Interface edits in a nanobody designed against Dole_1911

The nanobody covers a largely hydrophobic surface of Dole_1911, a putative regulatory protein from Desulfosudis oleivorans, where strands are flanked by helices bearing both nonpolar and charged side chains. All structures and effects on binding described here are computed, and none has been tested experimentally.

Target sequence: MHRKNLLNIGFGNRIVAEDIIAVVSPASAPVKRMKDEAKKAGRLVDATQGRKTRSVIVMASNHVILSAIHTETISQRFAAINGNRLGPDDDPDLMPE

Starting nanobody sequence: DVQLVESGGGLVQPGGSLRLSCAASGFTFSDYLMGWFRQAPGKEREFIGTIEADGSNTWYAVSEKGRFTISRDNSKNTLYLQMNSLRPEDTAVYYCARIDFSSDSGIKLYWGQGTLVTVSS

Predicted complex (target, then binder):
């Protein structure tokens, strides 16, 4: 049985890495459309805690997740999973006020 | 009308390489997230990976460890899958897909007809 891998996306939030379909930049045209549709469906998860969105994560679970972590950092953490197991606890104290 | 036509499949020996193409028409190709999936006989369709609309970022399923490379050429409305070090378990019908998100169903996929890849020793 293969163990699920967790990916740190900021503020103590972790997601199942195997369920990620895409990590995209917030500025692209398809992302705006995805965010609008996900919000309308109640499937937009804002994990930014009010900070600037720096990555948008599309999940096989039909959720779209906004993260304040840069796409490059998310990609680096994902690559570590492909070469290593999930690391220690994330930095949970990006949490807001 | 969204049309996706995969090509480049065929018979290849283990350890070989193959490059698949997906010709897109009926939409503005450069505006869309695209992906590759496959379905082996008797199995469910399996996610391979995605590429951003402008080609700037790719994501691969955790199980896909460096043997496959997704690329796109927006000037030719074409998506590619480069497959190296092929194994018999890679035998499947390979599908390209346009990946949308809708409020009714979440992720919405528009599929091509598929191209058969057979890896046989």
């Amino acid at each position: 049985m293969h163990r699920k891998n967790l990916l740190n996306i900021g503020f103590g939030n972790r997601i199942v890495a195997e369920d990620i379909i895409a990590v995209v930049s917030p500025a692209s045209a398809p992302v705006k459309r995805m965010k609008d549709e996900a919000k309308k469906a109640g499937r937009l998860v804002d994990a930014t805690q009010g900070r600037k969105t720096r990555s948008v994560i599309v999940m096989a679970s039909n959720h779209v997740i906004l993260s304040a972590i840069h796409t490059e950092t998310i990609s680096q953490r994902f690559a570590a999973i492909n070469g290593n197991r999930l690391g220690p606890d994330d930095d949970p104290d990006l949490m807001p006020e | 009308d969204v049309q996706l036509v995969e090509s480049g499949g065929g018979l290849v020996q283990p350890g070989g390489s193959l490059r698949l193409s997906c010709a897109a028409s009926g939409f503005t190709f450069s505006d869309y997230l695209m992906g590759w999936f496959r379905q082996a006989p008797g199995k469910e369709r399996e996610f391979i990976g995605t590429i951003e609309a402008d080609g700037s970022n790719t994501w691969y399923a955790v199980s896909e460890k460096g043997r496959f490379t997704i690329s796109r050429d927006n000037s030719k409305n074409t998506l590619y899958l480069q497959m190296n070090s092929l194994r018999p378990e890679d035998t499947a019908v390979y599908y390209c897909a346009r990946i949308d998100f809708s409020s009714d169903s979440g992720i919405k996929l528009y599929w091509g007809q598929g191209t058969l890849v057979t890896v046989s020793s």

Numbering is sequential along each chain rather than by an antibody scheme. Each mutant is compared with the baseline, the best design so far, and its edits are dropped unless stated otherwise.

The F101N+S105H mutant is predicted to bind far more weakly than the baseline. In CDR3, F101 lies against target M34, E37, A38, N62 and V64, while S105 only grazes target R43 and N62. The mutant has no reliable pose. Asparagine probably cannot replace a ring that bridges helix and strand, although histidine may contribute.

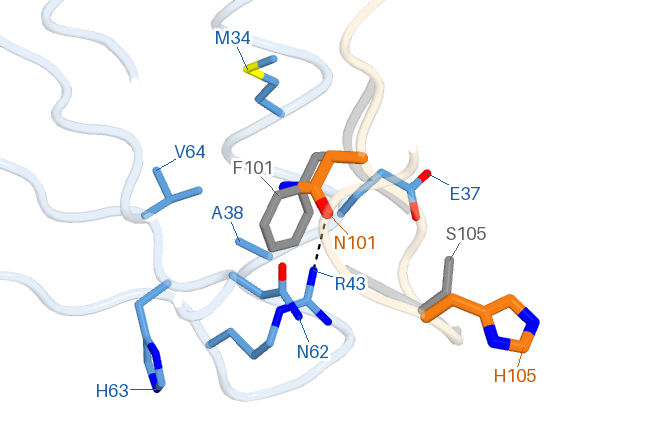
F101N+S105H near target M34, E37, A38 and V64, with old side chains in gray, new ones in orange and target residues in blue. These views use one predicted model apiece and draw its polar contacts as dashes; the discussion ignores those that don't recur across predictions.

With E52F+A53L in place, modeled binding is far worse. In CDR2, E52 contacts target V24 and hydrogen-bonds to the target S25 backbone, while A53 rests on target P30. The new arrangement is uncertain, but phenylalanine cannot make that bond, and both larger side chains may crowd the loop.

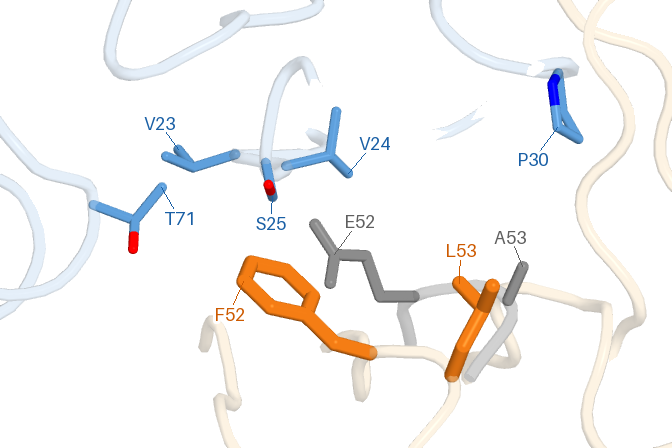
E52F+A53L with target V24, S25 and P30.

Once E52F+W59L is introduced, expected affinity is far lower. Besides removing the E52 carboxylate, this pair shrinks CDR2 residue W59, which spans target I20 through V23 and the helical I74, S75 and F78. No dependable pose emerges, and leucine is plausibly too small to cover that patch.

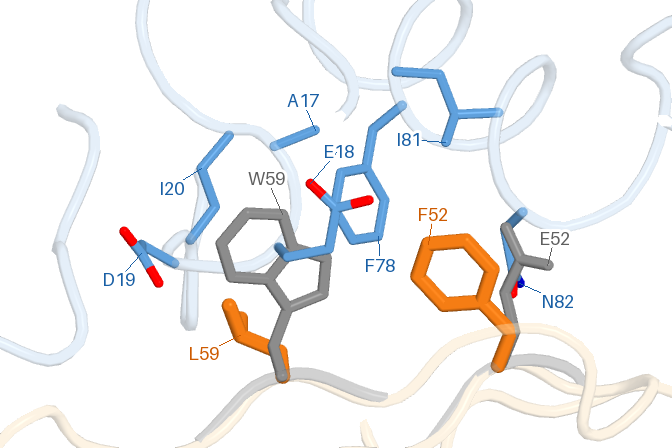
E52F+W59L, with the old binder laid onto the new pose, near target E18, I20 and F78.

The L33S+S105Q mutant is computed to bind more weakly. L33 in CDR1 sits against target A22 and M34, whereas binder S105 is peripheral. The mutant cannot be placed with confidence, but a small polar serine may leave those nonpolar residues poorly covered.

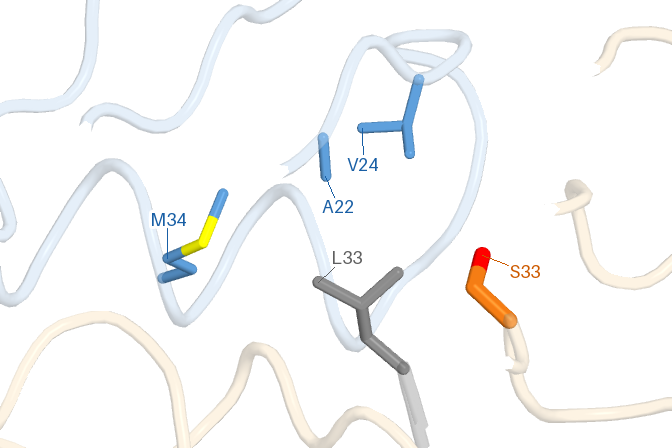
L33S with target A22, V24 and M34.

With N57Y+S103R, the nanobody is predicted to bind far worse. N57 in CDR2 hydrogen-bonds to the target V23 backbone, and S103 in CDR3 bonds to target E37 through both backbone and side chain. Arginine might seem to suit that glutamate, yet the pose is unresolved, perhaps because one or both sites lack room.

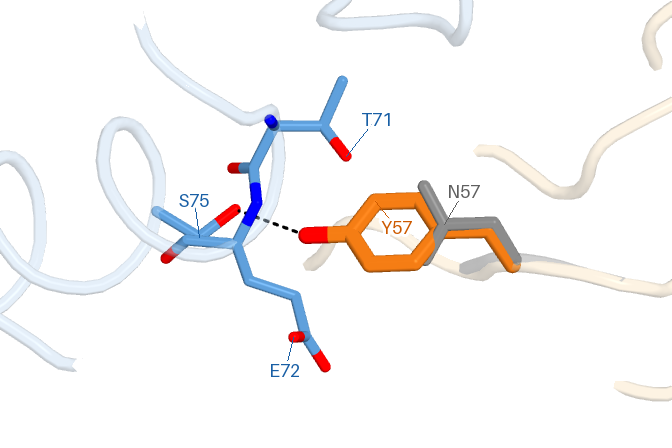
N57Y, with the old binder laid onto the new pose, near target T71, E72 and S75.

After N57V+W59V, computed affinity falls sharply. Valine offers neither the amide that binder N57 presents to target V23 nor the broad ring that binder W59 lays between strand and helix. Either loss could explain why the mutant finds no convincing orientation.

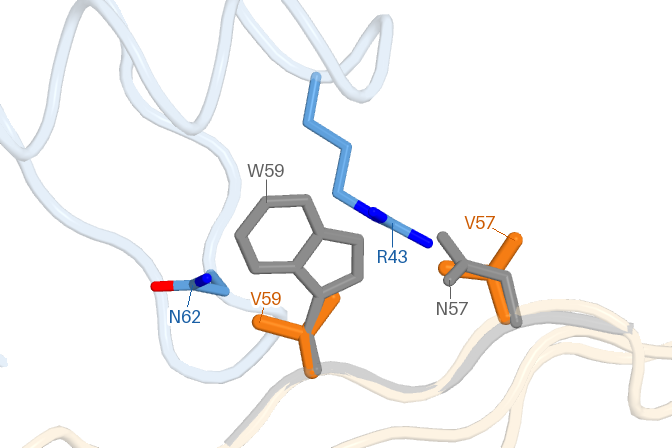
N57V+W59V, with the old binder laid onto the new pose, near target R43 and N62.

The F101V+S103W mutant is expected to bind far more weakly. It removes the binder's ring from target M34 and V64 and replaces the hydroxyl bonded to target E37 with a bulky indole. The new contacts are uncertain, but adding an aromatic group farther along CDR3 apparently does not compensate.

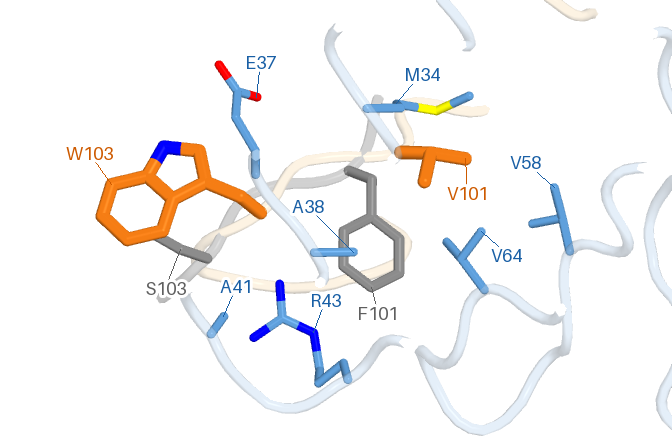
F101V+S103W with target M34, E37, A41 and V64.

With T50M+I107Q in place, predicted binding is far worse. T50 in CDR2 contacts target I21 and A22 and hydrogen-bonds to the I21 backbone. I107 in CDR3 lies against target I21, V58, A60 and N62. No trustworthy pose results; losing a hydroxyl at the strand and adding an amide on nonpolar surface could both be costly.

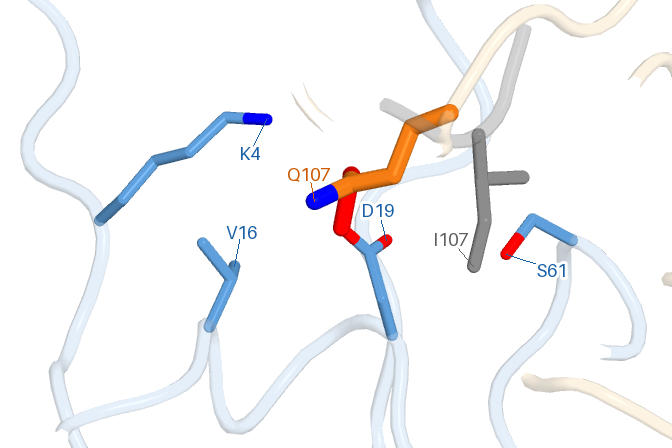
I107Q, with the old binder laid onto the new pose, near target K4, V16, D19 and S61.

Once E52T+I107V is in the sequence, modeled affinity is far lower. Both side chains shorten, and binder position 52 loses its charge. The geometry is unsettled, but threonine may fall short of target S25, and valine may fill less of the space beside target V58 and A60.

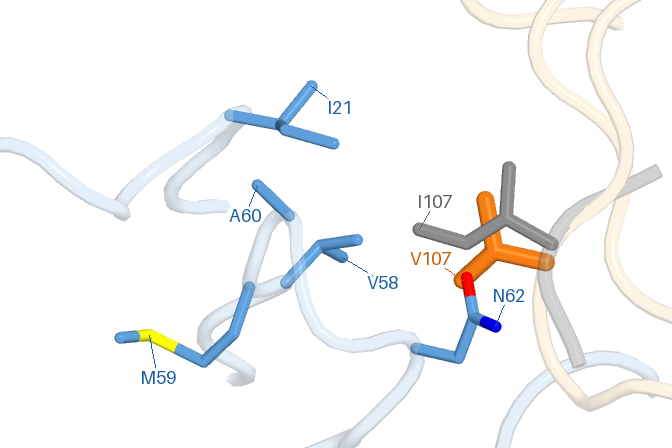
I107V with target I21, V58, A60 and N62.

The Y32W+G106N mutant is predicted to bind about as strongly as the baseline and is not kept. In CDR1, W32 leans on target R33 as tyrosine does, while N106 in CDR3 only brushes target N62. Changes elsewhere may offset one another: binder S102 gains a backbone hydrogen bond to target N62, while binder D31 loses its bond to target R33 and the binder S103 side chain its bond to target E37.

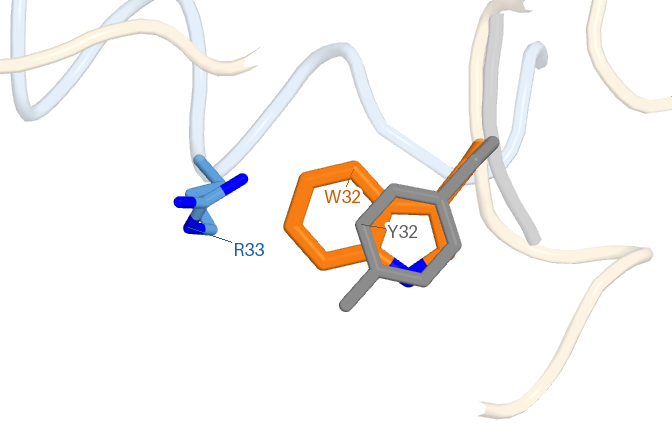
Y32W with target R33.

With T50I+W59Y, computed binding is far worse, and the nanobody's placement is doubtful. Isoleucine lacks the hydroxyl that bonds to the target I21 backbone. Tyrosine remains aromatic but is smaller than tryptophan and carries a hydroxyl, which may suit the patch around target I74 and F78 poorly.

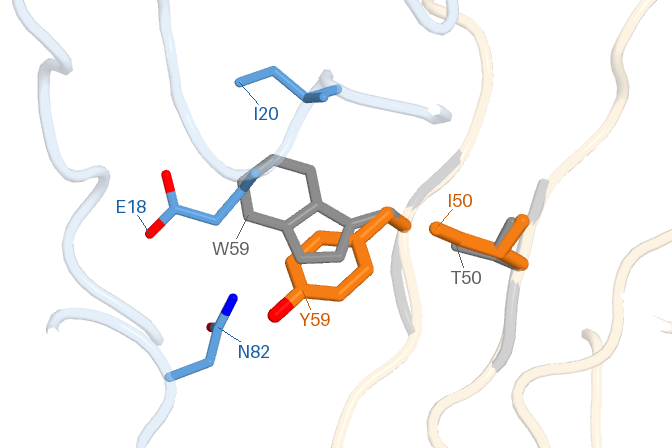
T50I+W59Y, with the old binder laid onto the new pose, near target E18, I20 and N82.

After F101T+S102N, expected affinity drops steeply, with no well-defined pose. Binder S102 scarcely meets target E37, so the likelier cause is loss of the F101 ring from target M34, A38 and V64. This agrees with the other small replacements there, although none is tested alone.

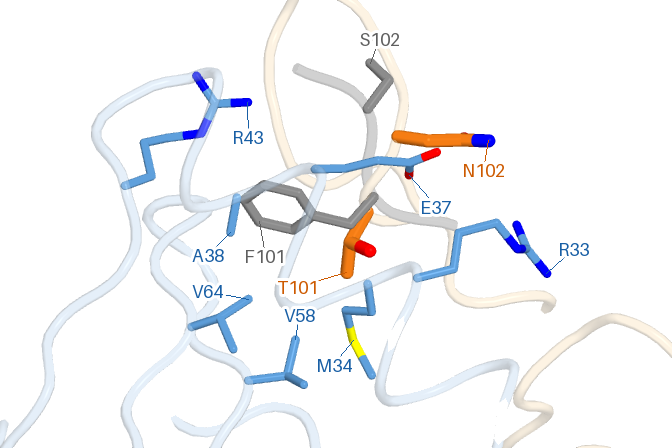
F101T+S102N with target M34, E37, A38 and V64.

The D31I+N57V mutant is modeled as binding far more weakly. D31 in CDR1 bonds to target R33 through its backbone, which isoleucine retains, but its negative charge may also favor that arginine. Valine again removes the amide facing target V23. Without a credible pose, the cause remains open.

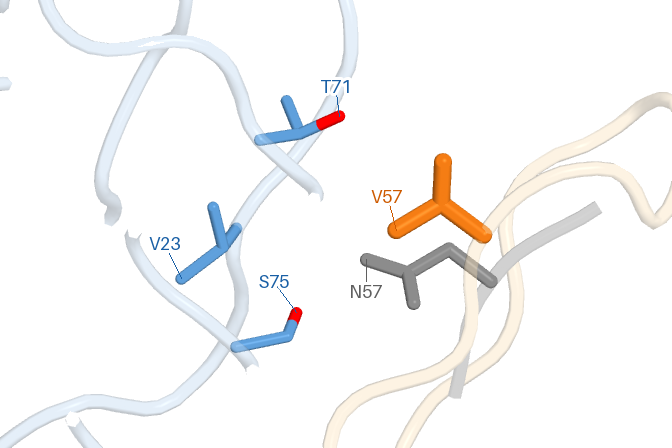
N57V with target V23, T71 and S75.

With N57S+I99L in place, the prediction is that binding is probably worse. Binder S57 only skims target V23, losing the hydrogen bond, and L99 in CDR3 stays marginal beside target I21. Binder A53 and I107 lose their packing against target P30 and A60, respectively. New framework contacts with target R85 and D90 seem not to make up for this.

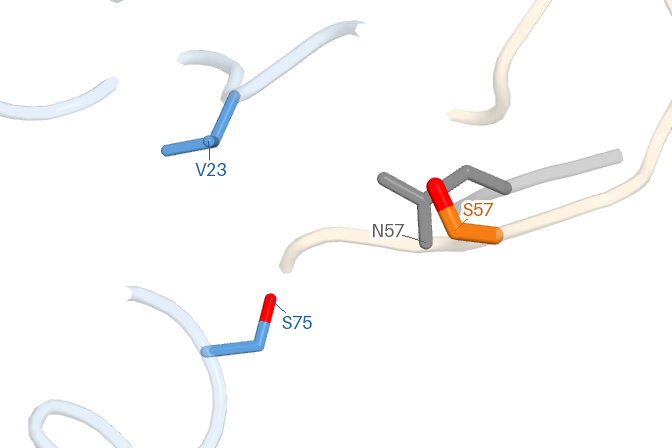
N57S with target V23 and S75.

Once D31L+I107N is introduced, computed affinity is far lower, and the binding mode is unclear. Leucine removes the charge near target R33. Asparagine, like glutamine earlier, puts a polar amide where the binder meets target I21, V58 and A60, which plausibly favor a hydrocarbon partner.

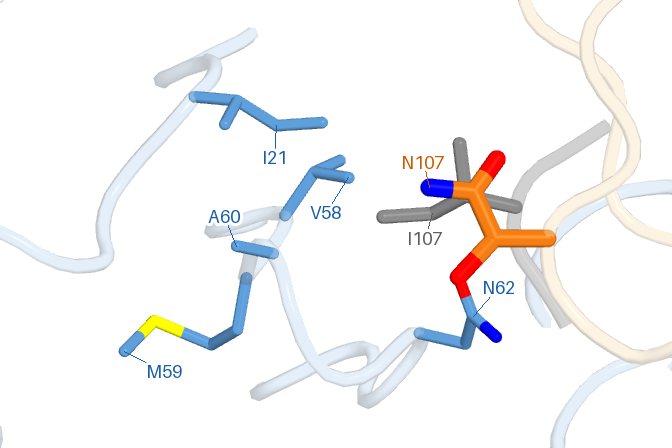
I107N with target I21, V58, A60 and N62.

The D31W+F101V mutant is predicted to bind far more weakly. It adds bulk near target R33 and again withdraws the ring from target M34 and V64. No new contacts can be assigned reliably, but the result is consistent with a need for a large side chain at binder position 101.

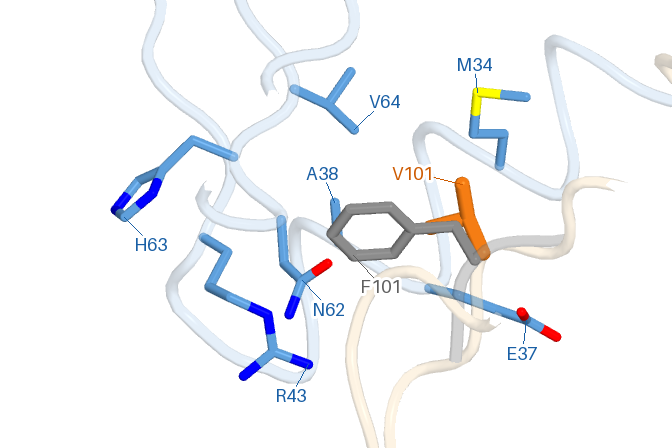
F101V with target M34, E37, A38 and V64.

With N57S+K108V, modeled binding is far better, and this mutant becomes the baseline. Binder S57 trades the hydrogen bond to target V23 for a light touch, and binder S103 gains packing against target E37. Position 108 in CDR3 makes no lasting target contact as lysine or valine, so the contacts do not explain a gain this large. The contrast with N57S+I99L suggests that the partner edit matters, perhaps through the shape of CDR3.

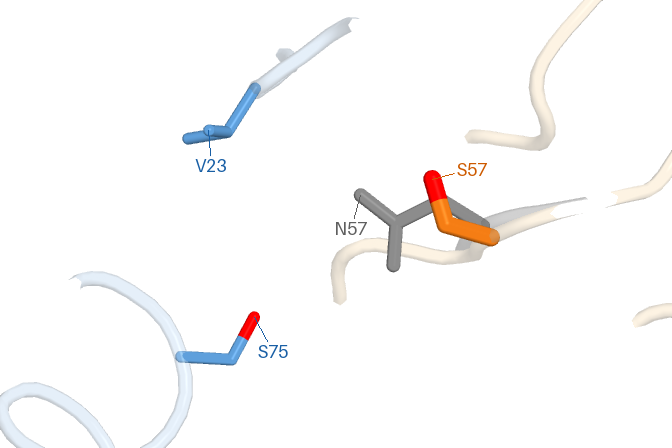
N57S with target V23 and S75.

Once E52D+S103A is added, predicted affinity is higher, and both edits are carried forward. Binder D52 stays against target V24, but its shorter side chain hydrogen-bonds to target S28 instead of S25. Binder A103 gives up the side-chain bond to target E37 while keeping the backbone bond and the packing against target E37 and K40. The serine hydroxyl therefore appears dispensable here, although neither edit can be credited alone.

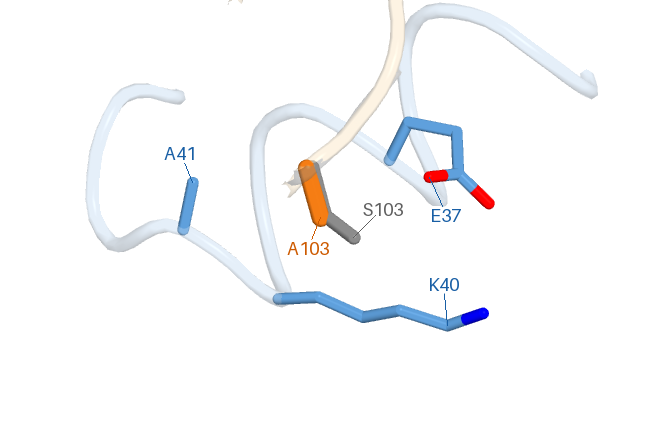
S103A with target E37, K40 and A41.

The I107L+L109Y mutant is expected to bind more strongly than the baseline and replaces it. Binder L107 no longer packs against target V58 but keeps its contact with target A60 and its backbone bond to target N62. In CDR3, Y109 just reaches target I21, whereas L109 has no steady partner, and F101 gains contact with target R43. These modest shifts may reflect a better-seated loop.

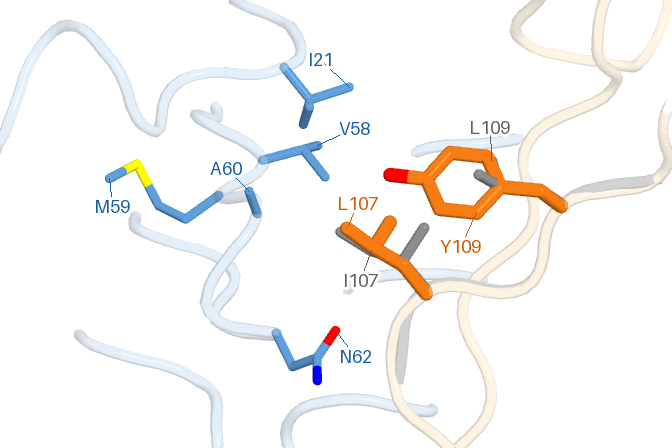
I107L+L109Y with target I21, V58, A60 and N62.

The best design overall carries E52D+N57S+S103A+I107L+K108V+L109Y and is predicted to bind far better than the starting nanobody. Its interface is modeled with confidence and includes a hydrogen bond from binder S57 to the target V23 backbone.

Final nanobody sequence: DVQLVESGGGLVQPGGSLRLSCAASGFTFSDYLMGWFRQAPGKEREFIGTIDADGSSTWYAVSEKGRFTISRDNSKNTLYLQMNSLRPEDTAVYYCARIDFSADSGLVYYWGQGTLVTVSS

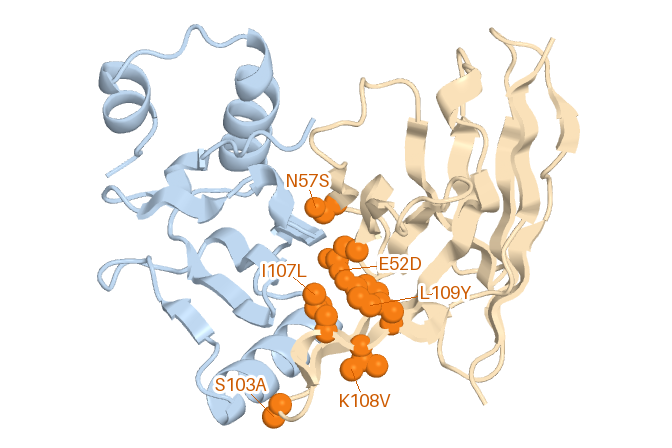
The final complex, with the target in pale blue, the binder in pale orange and side chains that differ from the start as orange spheres.

The predictions favor a binder built around large aromatic anchors: W59 across target I20 through V23, I74 and F78, and F101 between the target helix at M34 to A38 and the strand at N62 and V64. Nonpolar residues fill in around them, with binder L33 on target A22 and M34, binder F47 on target I21, and leucine or isoleucine at binder position 107 on target A60. Compact polar groups supply hydrogen bonds, from binder T50 and S57 to the target strand backbone and from binder D52 to target S28. The binder's backbone at positions 31, 103 and 107 engages target R33, E37 and N62, respectively, with a small side chain preferred at 103. Binder V108 and Y109 accompany predicted gains despite little direct contact.

Because the edits come in pairs, preferences at single positions remain inferences. The predictions disfavor shrinking either anchor, putting polar side chains at binder positions 33 or 107, adding bulk at 103, and replacing the polar residues at 31, 50, 52 or 57 with hydrophobic ones.